# Side-Chain Replacements in an Antibody Fv Designed Against YafO

The target was the type II toxin-antitoxin toxin YafO from Pseudomonadaceae: MPSVKVSDLFKEVSDWYAFYTVFHDYKLFGDLPDFFGRDEPLDLADMRHIHLARTAKIQARWSREKRQFNRTTPIGEPENDYWLIYAYDDVAEEYLLLTITGPDAHNRKEWGSYLRTILAEIVEPWILGRWTYPDID

The starting Fv, with its heavy (HC) and light (LC) chains each numbered sequentially, was: VH: QVQLQQSGAELVKPGASVKLSCKASGYTSNNYWTYWVKQRPGQGLEWIGEIYPRNGDTNFNEKFKSKATLTVDKSSSTAYMQLSSLTSEDSAVYYCTRIGNMDYWGQGTLVTVSA VL: DIQMTQSPASLSVSVGETVTITCRASENIGINLAWYQQKQGKSPQLLVYAASKLADGVPSRFSGSGSGTQYSLKINSLQSEDFGSYYCQHDDNDTSTFGGGTKLEIK

Structure prediction before any mutation:
């Protein structure tokens, strides 16, 4: 059974504990919340993202999308374009919650260097075993 | 683990109705579409229709629109398909499946329509 | 209604060979195409979604490609456990249609 850990950076996210609880149940038990959409790699080593629905209108639109892959945040509505960022270590079978990007999460000019910094300073050392994170109560 | 457990085999007479069930076990949410699929012996897969448990929305293959009725009981995590006015053409295995990043398929329910 | 024409209907091949199964849609379906495998006496299993995305746990010898109206499933270096039936499926928000299937027999 994989474990779910939370980075110090993620604890700066508003309502981080609620996001942790929902993410944990989703990854371990398949309990998909109505505000989690597409869940795919970021093409940044072990980093991944989940599209987040910010409004009831987006959630209603997503209920009509049969494949979770098609539940995407709108590029043309930057105020509603937010992603949950995490990493997965397949050797340790461990997830690490990192941050939420947005608005305009698709914007590589705005978010790309931030995500590369997270990869270098948090994810890579964690994969190498240089630090660990405690279980969440 | 998420599993879909379907009801047992049915032997029914022409003209009758049958109600098949598909129960999710584990922590499956109501935010997955549930499909129903028909497979006659030695034949391919045929989509019947689908239901979204959160709100009960349905879509149907036009061929089955008057044949099949789809419902859900959210409190028991169970989807149902009722087949009406049964004929020998309805003899088949019926699968349920839930669609997401991973698809989960039930084991199938054999329905045999025989005089 | 969208129709899915799948070919070949059956195919006999040896272990180690490369197999290509094709599916043609009657109109443009974009990336709304999936591939399923069904072994004898078993439920179908998802292989490919969104035309080219491999489902979790599916061996890398499977690949999907195509867009518009033409799609292919390729199996490199066929293994004995790969025999069975294969189905393409168009799946959009309103409807779903399976192809007629391809029976893959090991010779």
């Amino acid at each position: 059974m994989p474990s779910v850990k939370v980075s110090d950076l993620f604890k700066e996210v508003s309502d981080w504990y609620a996001f942790y609880t929902v993410f944990h149940d989703y990854k371990l038990f398949g309990d998909l919340p109505d505000f989690f959409g597409r869940d795919e790699p970021l093409d940044l080593a072990d980093m991944r993202h989940i599209h987040l629905a910010r409004t009831a209108k987006i959630q209603a639109r997503w209920s009509r999308e049969k494949r979770q892959f098609n539940r995407t945040t709108p590029i043309g509505e930057p105020e509603n374009d937010y992603w949950l960022i995490y990493a997965y270590d397949d050797v340790a079978e461990e997830y690490l919650l990192l941050t939420i990007t947005g608005p305009d999460a698709h914007n590589r000019k705005e978010w790309g260097s931030y995500l590369r910094t997270i990869l270098a300073e948090i994810v890579e050392p964690w994969i190498l075993g240089r630090w660990t994170y405690p279980d969440i109560d | 683990q998420v599993q879909l457990q379907q009801s047992g085999a049915e032997l029914v007479k022409p003209g009758a109705s049958v109600k098949l069930s598909c129960k999710a076990s584990g922590y499956t949410s109501n935010n997955y579409w549930t499909y129903w699929v028909k497979q006659r012996p030695g034949q391919g897969l045929e989509w019947i229709g689908e239901i979204y448990p959160r709100n009960g929305d349905t879509n149907f293959n036009e061929k089955f629109k008057s044949k099949a009725t789809l419902t859900v009981d959210k409190s028991s995590s169970t989807a149902y398909m009722q087949l009406s006015s049964l004929t020998s053409e309805d003899s088949a295995v019926y699968y349920c499946t839930r669609i997401g990043n991973m698809d989960y398929w039930g084991q199938g329910t054999l329905v045999t329509v025989s005089a | 209604d969208i129709q899915m024409t799948q070919s070949p209907a059956s195919l006999s091949v040896s272990v180690g060979e490369t197999v290509t199964i094709t599916c043609r849609a009657s109109e443009n379906i974009g990336i709304n195409l999936a591939w399923y495998q069904q072994k004898q006496g078993k439920s179908p299993q998802l292989l490919v979604y969104a035309a080219s995305k491999l489902a979790d746990g599916v061996p890398s010898r499977f690949s999907g490609s195509g867009s518009g109206t033409q799609y292919s499933l390729k199996i490199n270096s066929l293994q004995s456990e790969d025999f069975g039936s294969y189905y393409c499926q168009h799946d959009d928000n309103d409807t779903s249609t399976f192809g007629g299937g391809t029976k893959l027999e090991i010779k």

All structures and binding outcomes described here were predicted by computation, and none was measured.

## The central contacts and the light-chain rim

The first variant paired HC Tyr52→Ser with LC Asn93→Trp, and as far as predicted binding went, it was highly detrimental. HC Tyr52 in CDR-H2 had rested against target Ser63, while LC Asn93 in CDR-L3 had only grazed target Arg64, Glu65 and Lys66. The variant could not be placed reliably on the target; lost aromatic packing, added bulk or both may have been responsible.

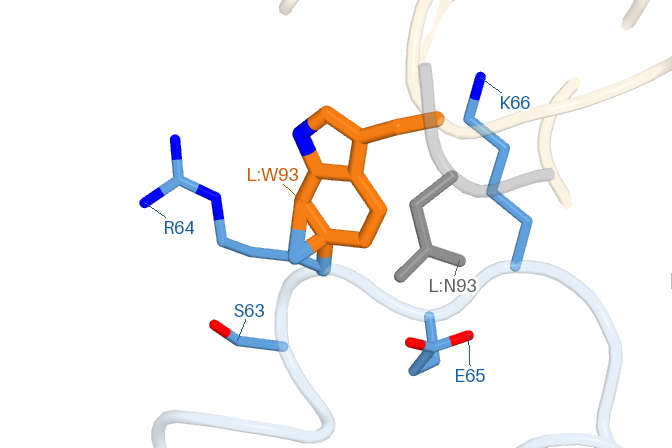
LC Asn93→Trp, with the old side chain gray, the new one orange and target Ser63 to Lys66 blue. Dashes in these pictures mark polar contacts in a single prediction; the text follows the consensus of the predictions, so the two can differ.

All told, the LC Ser96→Met variant was predicted to bind more weakly than the baseline, still the starting design. This CDR-L3 serine had made no stable target contact and the new complex was uncertain, so the contacts offered no explanation.

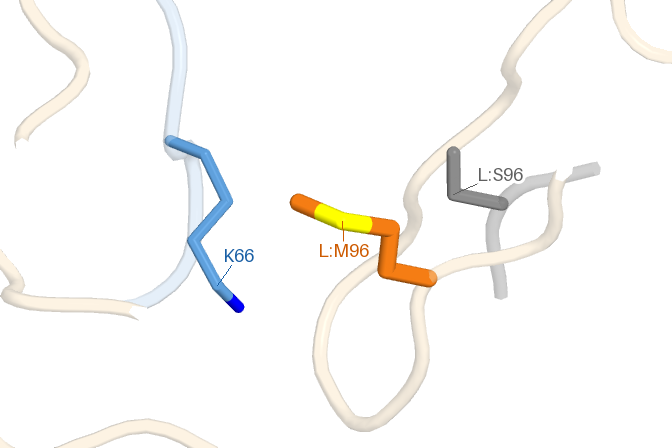
LC Ser96→Met with target Lys66.

Modeling suggested that, upon HC Tyr32→Arg, the binder lost affinity. The CDR-H1 tyrosine had hydrogen-bonded to the backbone of target Gly30 and lain against that residue and target Leu32. No dependable binding mode emerged with arginine, whose flexible, charged chain was probably a poor substitute for a flat ring.

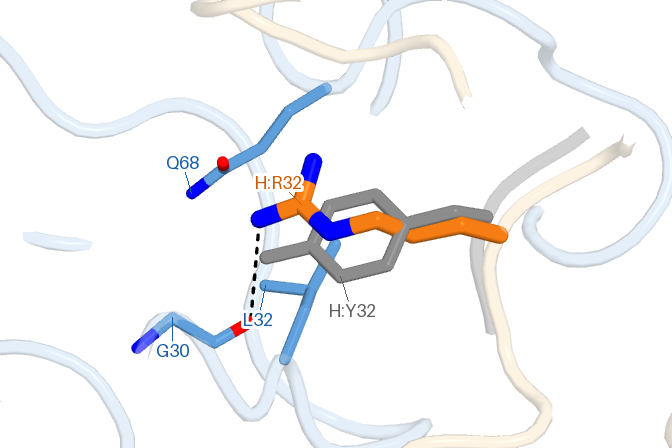
HC Tyr32→Arg with target Gly30, Leu32 and Gln68.

For predicted binding, LC Ile31→Tyr in CDR-L1 was essentially neutral and was not retained. The isoleucine had merely brushed target Phe69, and the tyrosine found no lasting contact, consistent with a peripheral position.

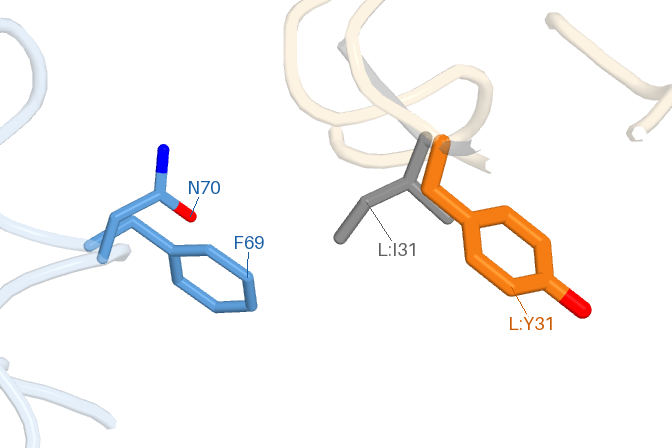
LC Ile31→Tyr with target Phe69 and Asn70.

Overall, the neighboring LC Asn32→Gly variant was expected to bind much as the baseline did, and it too was set aside. A marginal contact with target Asn70 disappeared, as did the packing of HC Tyr35 against target Lys66, suggesting that neither contributed much.

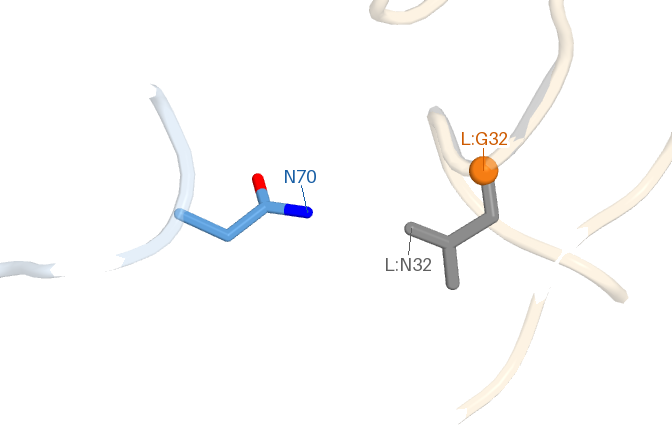
LC Asn32→Gly with target Asn70.

## CDR-H3 and its surrounding loops

Upon HC Ile99→Gly with LC Ala51→Val, the modeled binder lost affinity. HC Ile99 in CDR-H3 had leaned on target Arg67, whereas LC Ala51 in CDR-L2 had lacked a steady partner. The variant had no clear placement. Loss of the isoleucine's nonpolar surface was a plausible cause, although the valine could not be excluded.

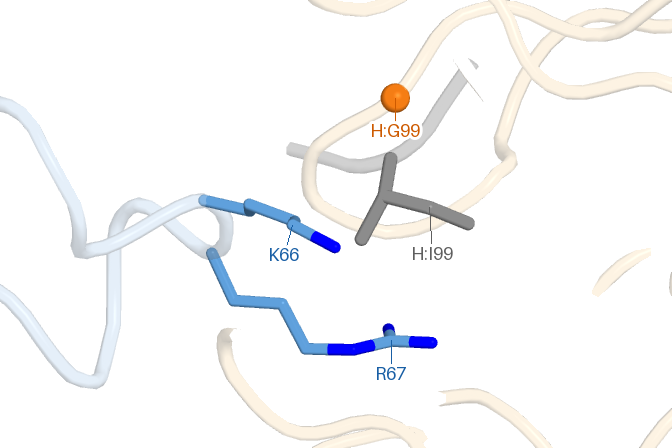
HC Ile99→Gly with target Lys66 and Arg67.

As far as computed binding went, HC Tyr32→Ala with HC Ile99→Tyr was detrimental. Alanine removed the ring and hydroxyl that had engaged target Gly30 and Leu32, while tyrosine put a larger group where isoleucine had met target Arg67. Either replacement might have accounted for the poorly defined complex.

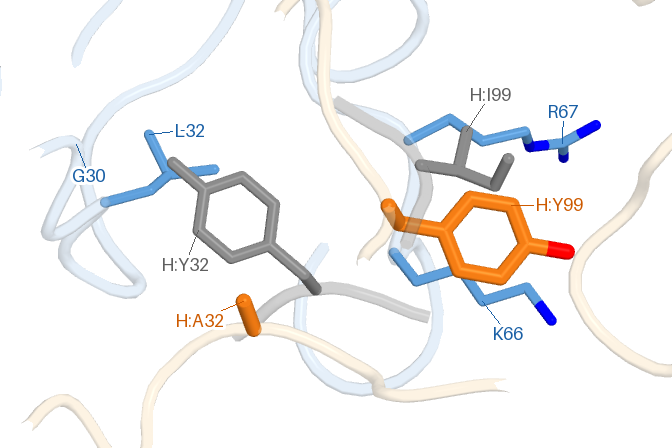
HC Tyr32→Ala and HC Ile99→Tyr with target Gly30, Leu32, Lys66 and Arg67.

On balance, the variant carrying HC Ser29→Gln and HC Asn101→Asp was predicted to bind more weakly. HC Ser29 in CDR-H1 had fitted against target Asp31 and Leu32, hydrogen-bonding to the latter's backbone, and HC Asn101 in CDR-H3 had contacted target Gln68. Without a trustworthy structure, the effects of added length and added negative charge remained unresolved.

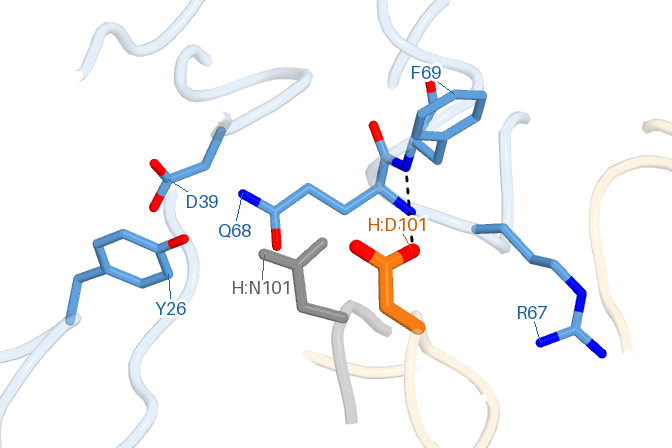
HC Asn101→Asp with target Tyr26, Asp39, Arg67, Gln68 and Phe69.

## CDR-H1 and the contacts around target Arg67

Modeling indicated that, upon HC Thr34→Ile, the binder gained affinity, and this variant became the baseline. Neither side chain contacted the target consistently, but the backbone of HC Thr28 acquired a hydrogen bond to target Asp31. Isoleucine, β-branched like threonine but more hydrophobic, may have acted indirectly by adjusting how CDR-H1 was supported.

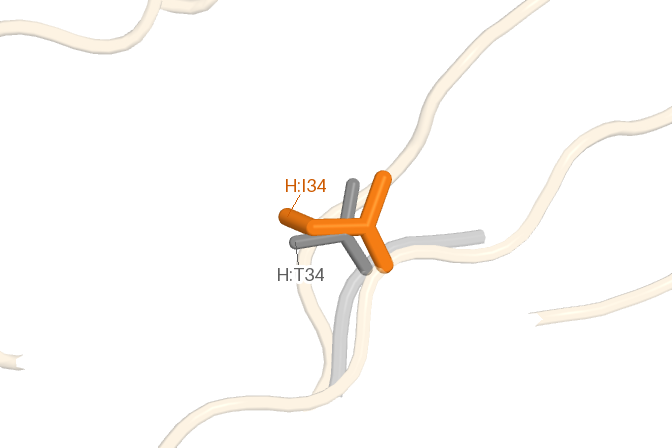
HC Thr34→Ile, with no target residue near enough to be drawn.

In terms of predicted binding, HC Tyr27→Leu with HC Ser29→Asn was severely detrimental. In the new baseline, HC Tyr27 had only skimmed target Phe29, Gly30 and Asp31, while HC Ser29 had kept its packing and its bond to the target Leu32 backbone. The variant's placement was doubtful. Asparagine may have fitted the serine's niche poorly, but its effect was not isolated.

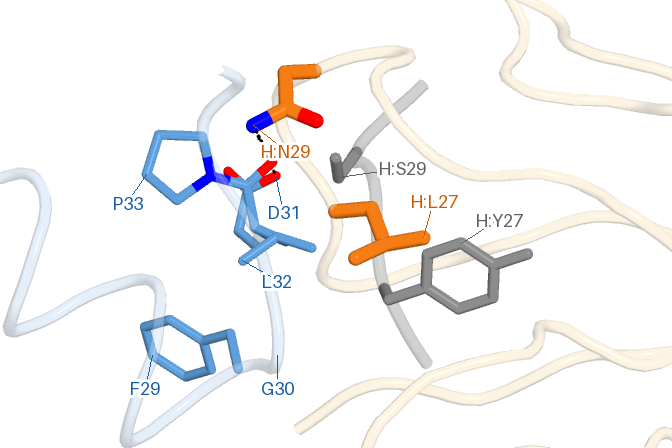
HC Tyr27→Leu and HC Ser29→Asn with target Phe29 to Pro33.

All told, the LC Tyr49→Thr variant was expected to bind far more weakly. This framework tyrosine had hydrogen-bonded to target Glu40 and pressed against target Arg67 and Phe69. Threonine retained a hydroxyl but presumably lacked the reach and surface to serve those partners, and no convincing complex was obtained.

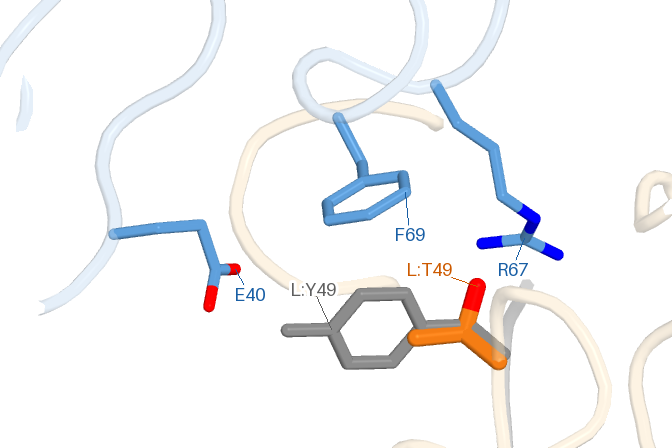
LC Tyr49→Thr, superimposed on the earlier design's pose, with target Glu40, Arg67 and Phe69.

Upon HC Ile99→Ser, the binder was computed to lose affinity. Isoleucine had lain against target Lys66 and Arg67, whereas serine scarcely reached the arginine. HC Trp33 also lost its hold on target Ser63, and HC Ser29 its packing with target Leu32. New salt bridges, from LC Lys53 to target Glu40 and LC Asp91 to target Arg67, did not compensate, suggesting that nonpolar contact with the long basic side chains mattered.

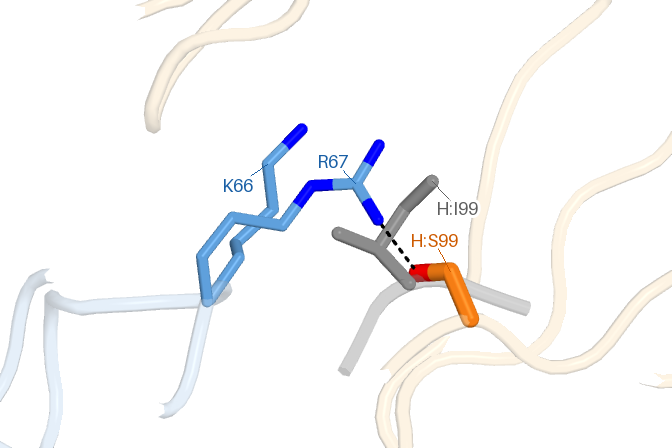
HC Ile99→Ser with target Lys66 and Arg67.

## The target-facing side of CDR-H1

As far as modeled binding went, HC Asn31→Tyr was strongly detrimental. The asparagine had hydrogen-bonded to the backbone of target Leu32 and sat against target Asp34. The variant found no credible binding mode, possibly because a ring was too bulky so near the target's main chain.

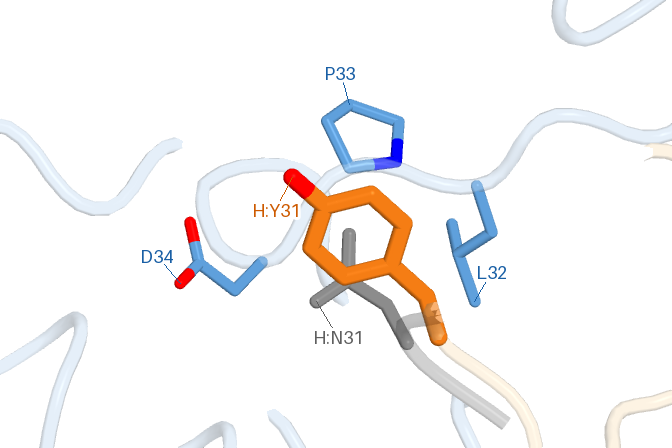
HC Asn31→Tyr with target Leu32, Pro33 and Asp34.

Taken together, HC Tyr27→Leu and HC Ile99→Ser gave a variant predicted to bind much more weakly. The replaced residues had made light contact with target Phe29 to Asp31 and firmer contact with target Lys66 and Arg67, respectively, and the new complex was ill-defined. The loss exceeded that from the serine alone, implying that leucine added a cost in this background.

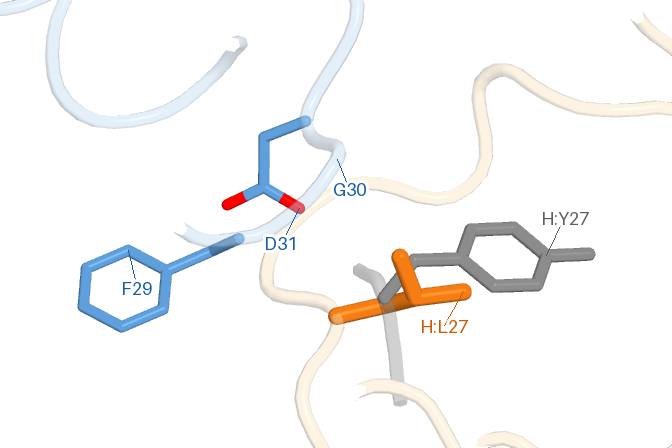
HC Tyr27→Leu with target Phe29, Gly30 and Asp31.

Modeling suggested that, upon HC Ser29→Leu with HC Asn31→Gly, the binder gained affinity, and both replacements entered the baseline. Both positions gave up their hydrogen bonds to target Leu32: leucine had no persistent contact, and glycine only brushed target Leu32 and Arg71. HC Tyr32 lost its bond to target Gly30, and HC Trp33 its packing with target Ser63. However, HC Thr28 exchanged its bond to target Asp31 for packing there, and formed hydrogen bonds to the backbones of target Phe29 and Gly30. The loop apparently resettled, perhaps helped by glycine's flexibility, though neither replacement was tested alone.

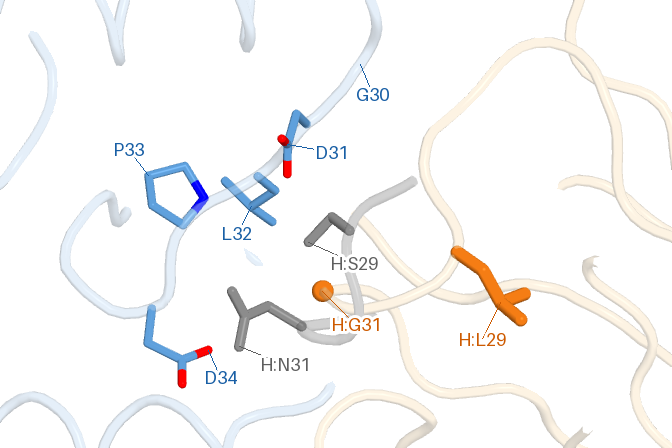
HC Ser29→Leu and HC Asn31→Gly with target Gly30 to Asp34.

For predicted binding, HC Tyr27→Leu on this baseline was beneficial and was carried forward. The tyrosine had hardly engaged target Phe29 and Gly30, and leucine made no steady contact. HC Thr28 traded its hydrogen bonds for packing against target Gly30, HC Asn30 formed a main-chain hydrogen bond with target Leu32, and HC Tyr32 regained its bond to target Gly30. Since the same replacement had appeared in much poorer variants, its benefit seemed indirect and dependent on the accompanying sequence.

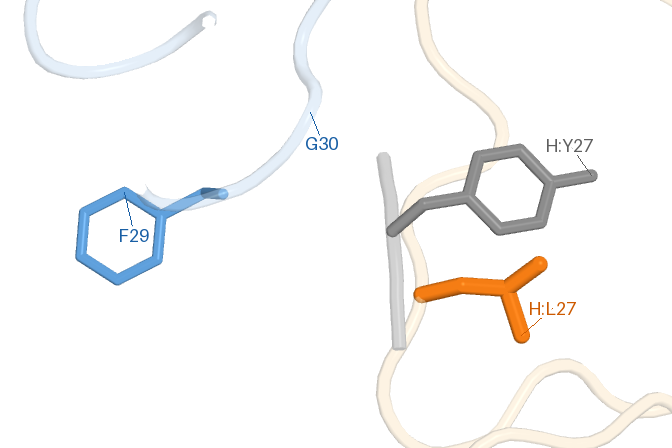
HC Tyr27→Leu with target Phe29 and Gly30.

Overall, the HC Trp33→Arg variant was predicted to bind more weakly. Arginine preserved the bond to the target Ser63 backbone and the contact with target Lys66, but not the tryptophan's packing against target Arg64. Packing also lapsed between HC Tyr52, HC Ile99 and LC Leu46 and target Ser63, Lys66 and Arg67, respectively. New polar links, from HC Asn30 to target Asp31 and from HC Tyr35 and LC Asp91 to target Lys66, were insufficient. A broad indole probably suited this basic stretch better than another positive charge.

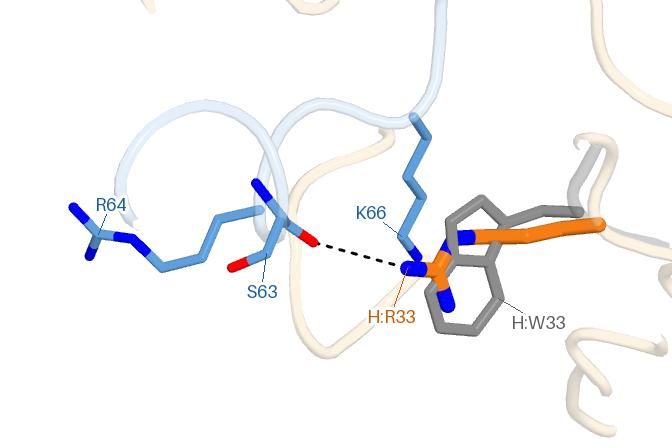
HC Trp33→Arg with target Ser63, Arg64 and Lys66.

## The interface as a whole

The best design combined HC Tyr27→Leu, Ser29→Leu, Asn31→Gly and Thr34→Ile. Its interface was modeled with confidence, and it was predicted to bind far better than the starting design.

Its sequence was: VH: QVQLQQSGAELVKPGASVKLSCKASGLTLNGYWIYWVKQRPGQGLEWIGEIYPRNGDTNFNEKFKSKATLTVDKSSSTAYMQLSSLTSEDSAVYYCTRIGNMDYWGQGTLVTVSA VL: DIQMTQSPASLSVSVGETVTITCRASENIGINLAWYQQKQGKSPQLLVYAASKLADGVPSRFSGSGSGTQYSLKINSLQSEDFGSYYCQHDDNDTSTFGGGTKLEIK

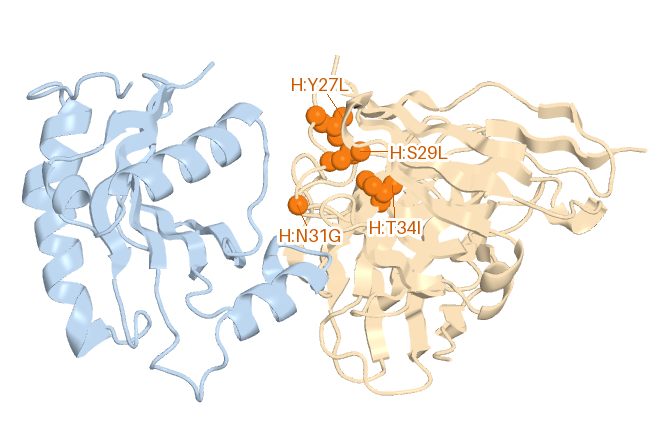
The final complex, with the target pale blue, the binder pale orange and side chains differing from the start as orange spheres.

Around the target's Ser63 to Phe69 segment, the predictions favored acidic partners combined with substantial nonpolar surface. HC Glu50 and HC Asp103, neither of which was varied, formed salt bridges with target Lys66 and Arg67, respectively. The aromatic HC Trp33 and LC Tyr49 and the aliphatic HC Ile99 supplied packing, as did HC Tyr52 and HC Asn101, which were replaced only in combinations.

Along the target's Gly30 to Asp34 loop, the favored design used the ring and hydroxyl of HC Tyr32, close contacts from HC Thr28 and the HC Asn30 backbone, and a salt bridge from HC Arg54 to target Asp34. The predicted gains came from CDR-H1 residues with little direct contact: isoleucine at HC 34, leucine at HC 29 together with glycine at HC 31, and, in that setting, leucine at HC 27. The predictions argued against arginine at HC 32 or 33, a bulky ring at HC 31, methionine at LC 96, and small polar side chains at HC 99 or LC 49.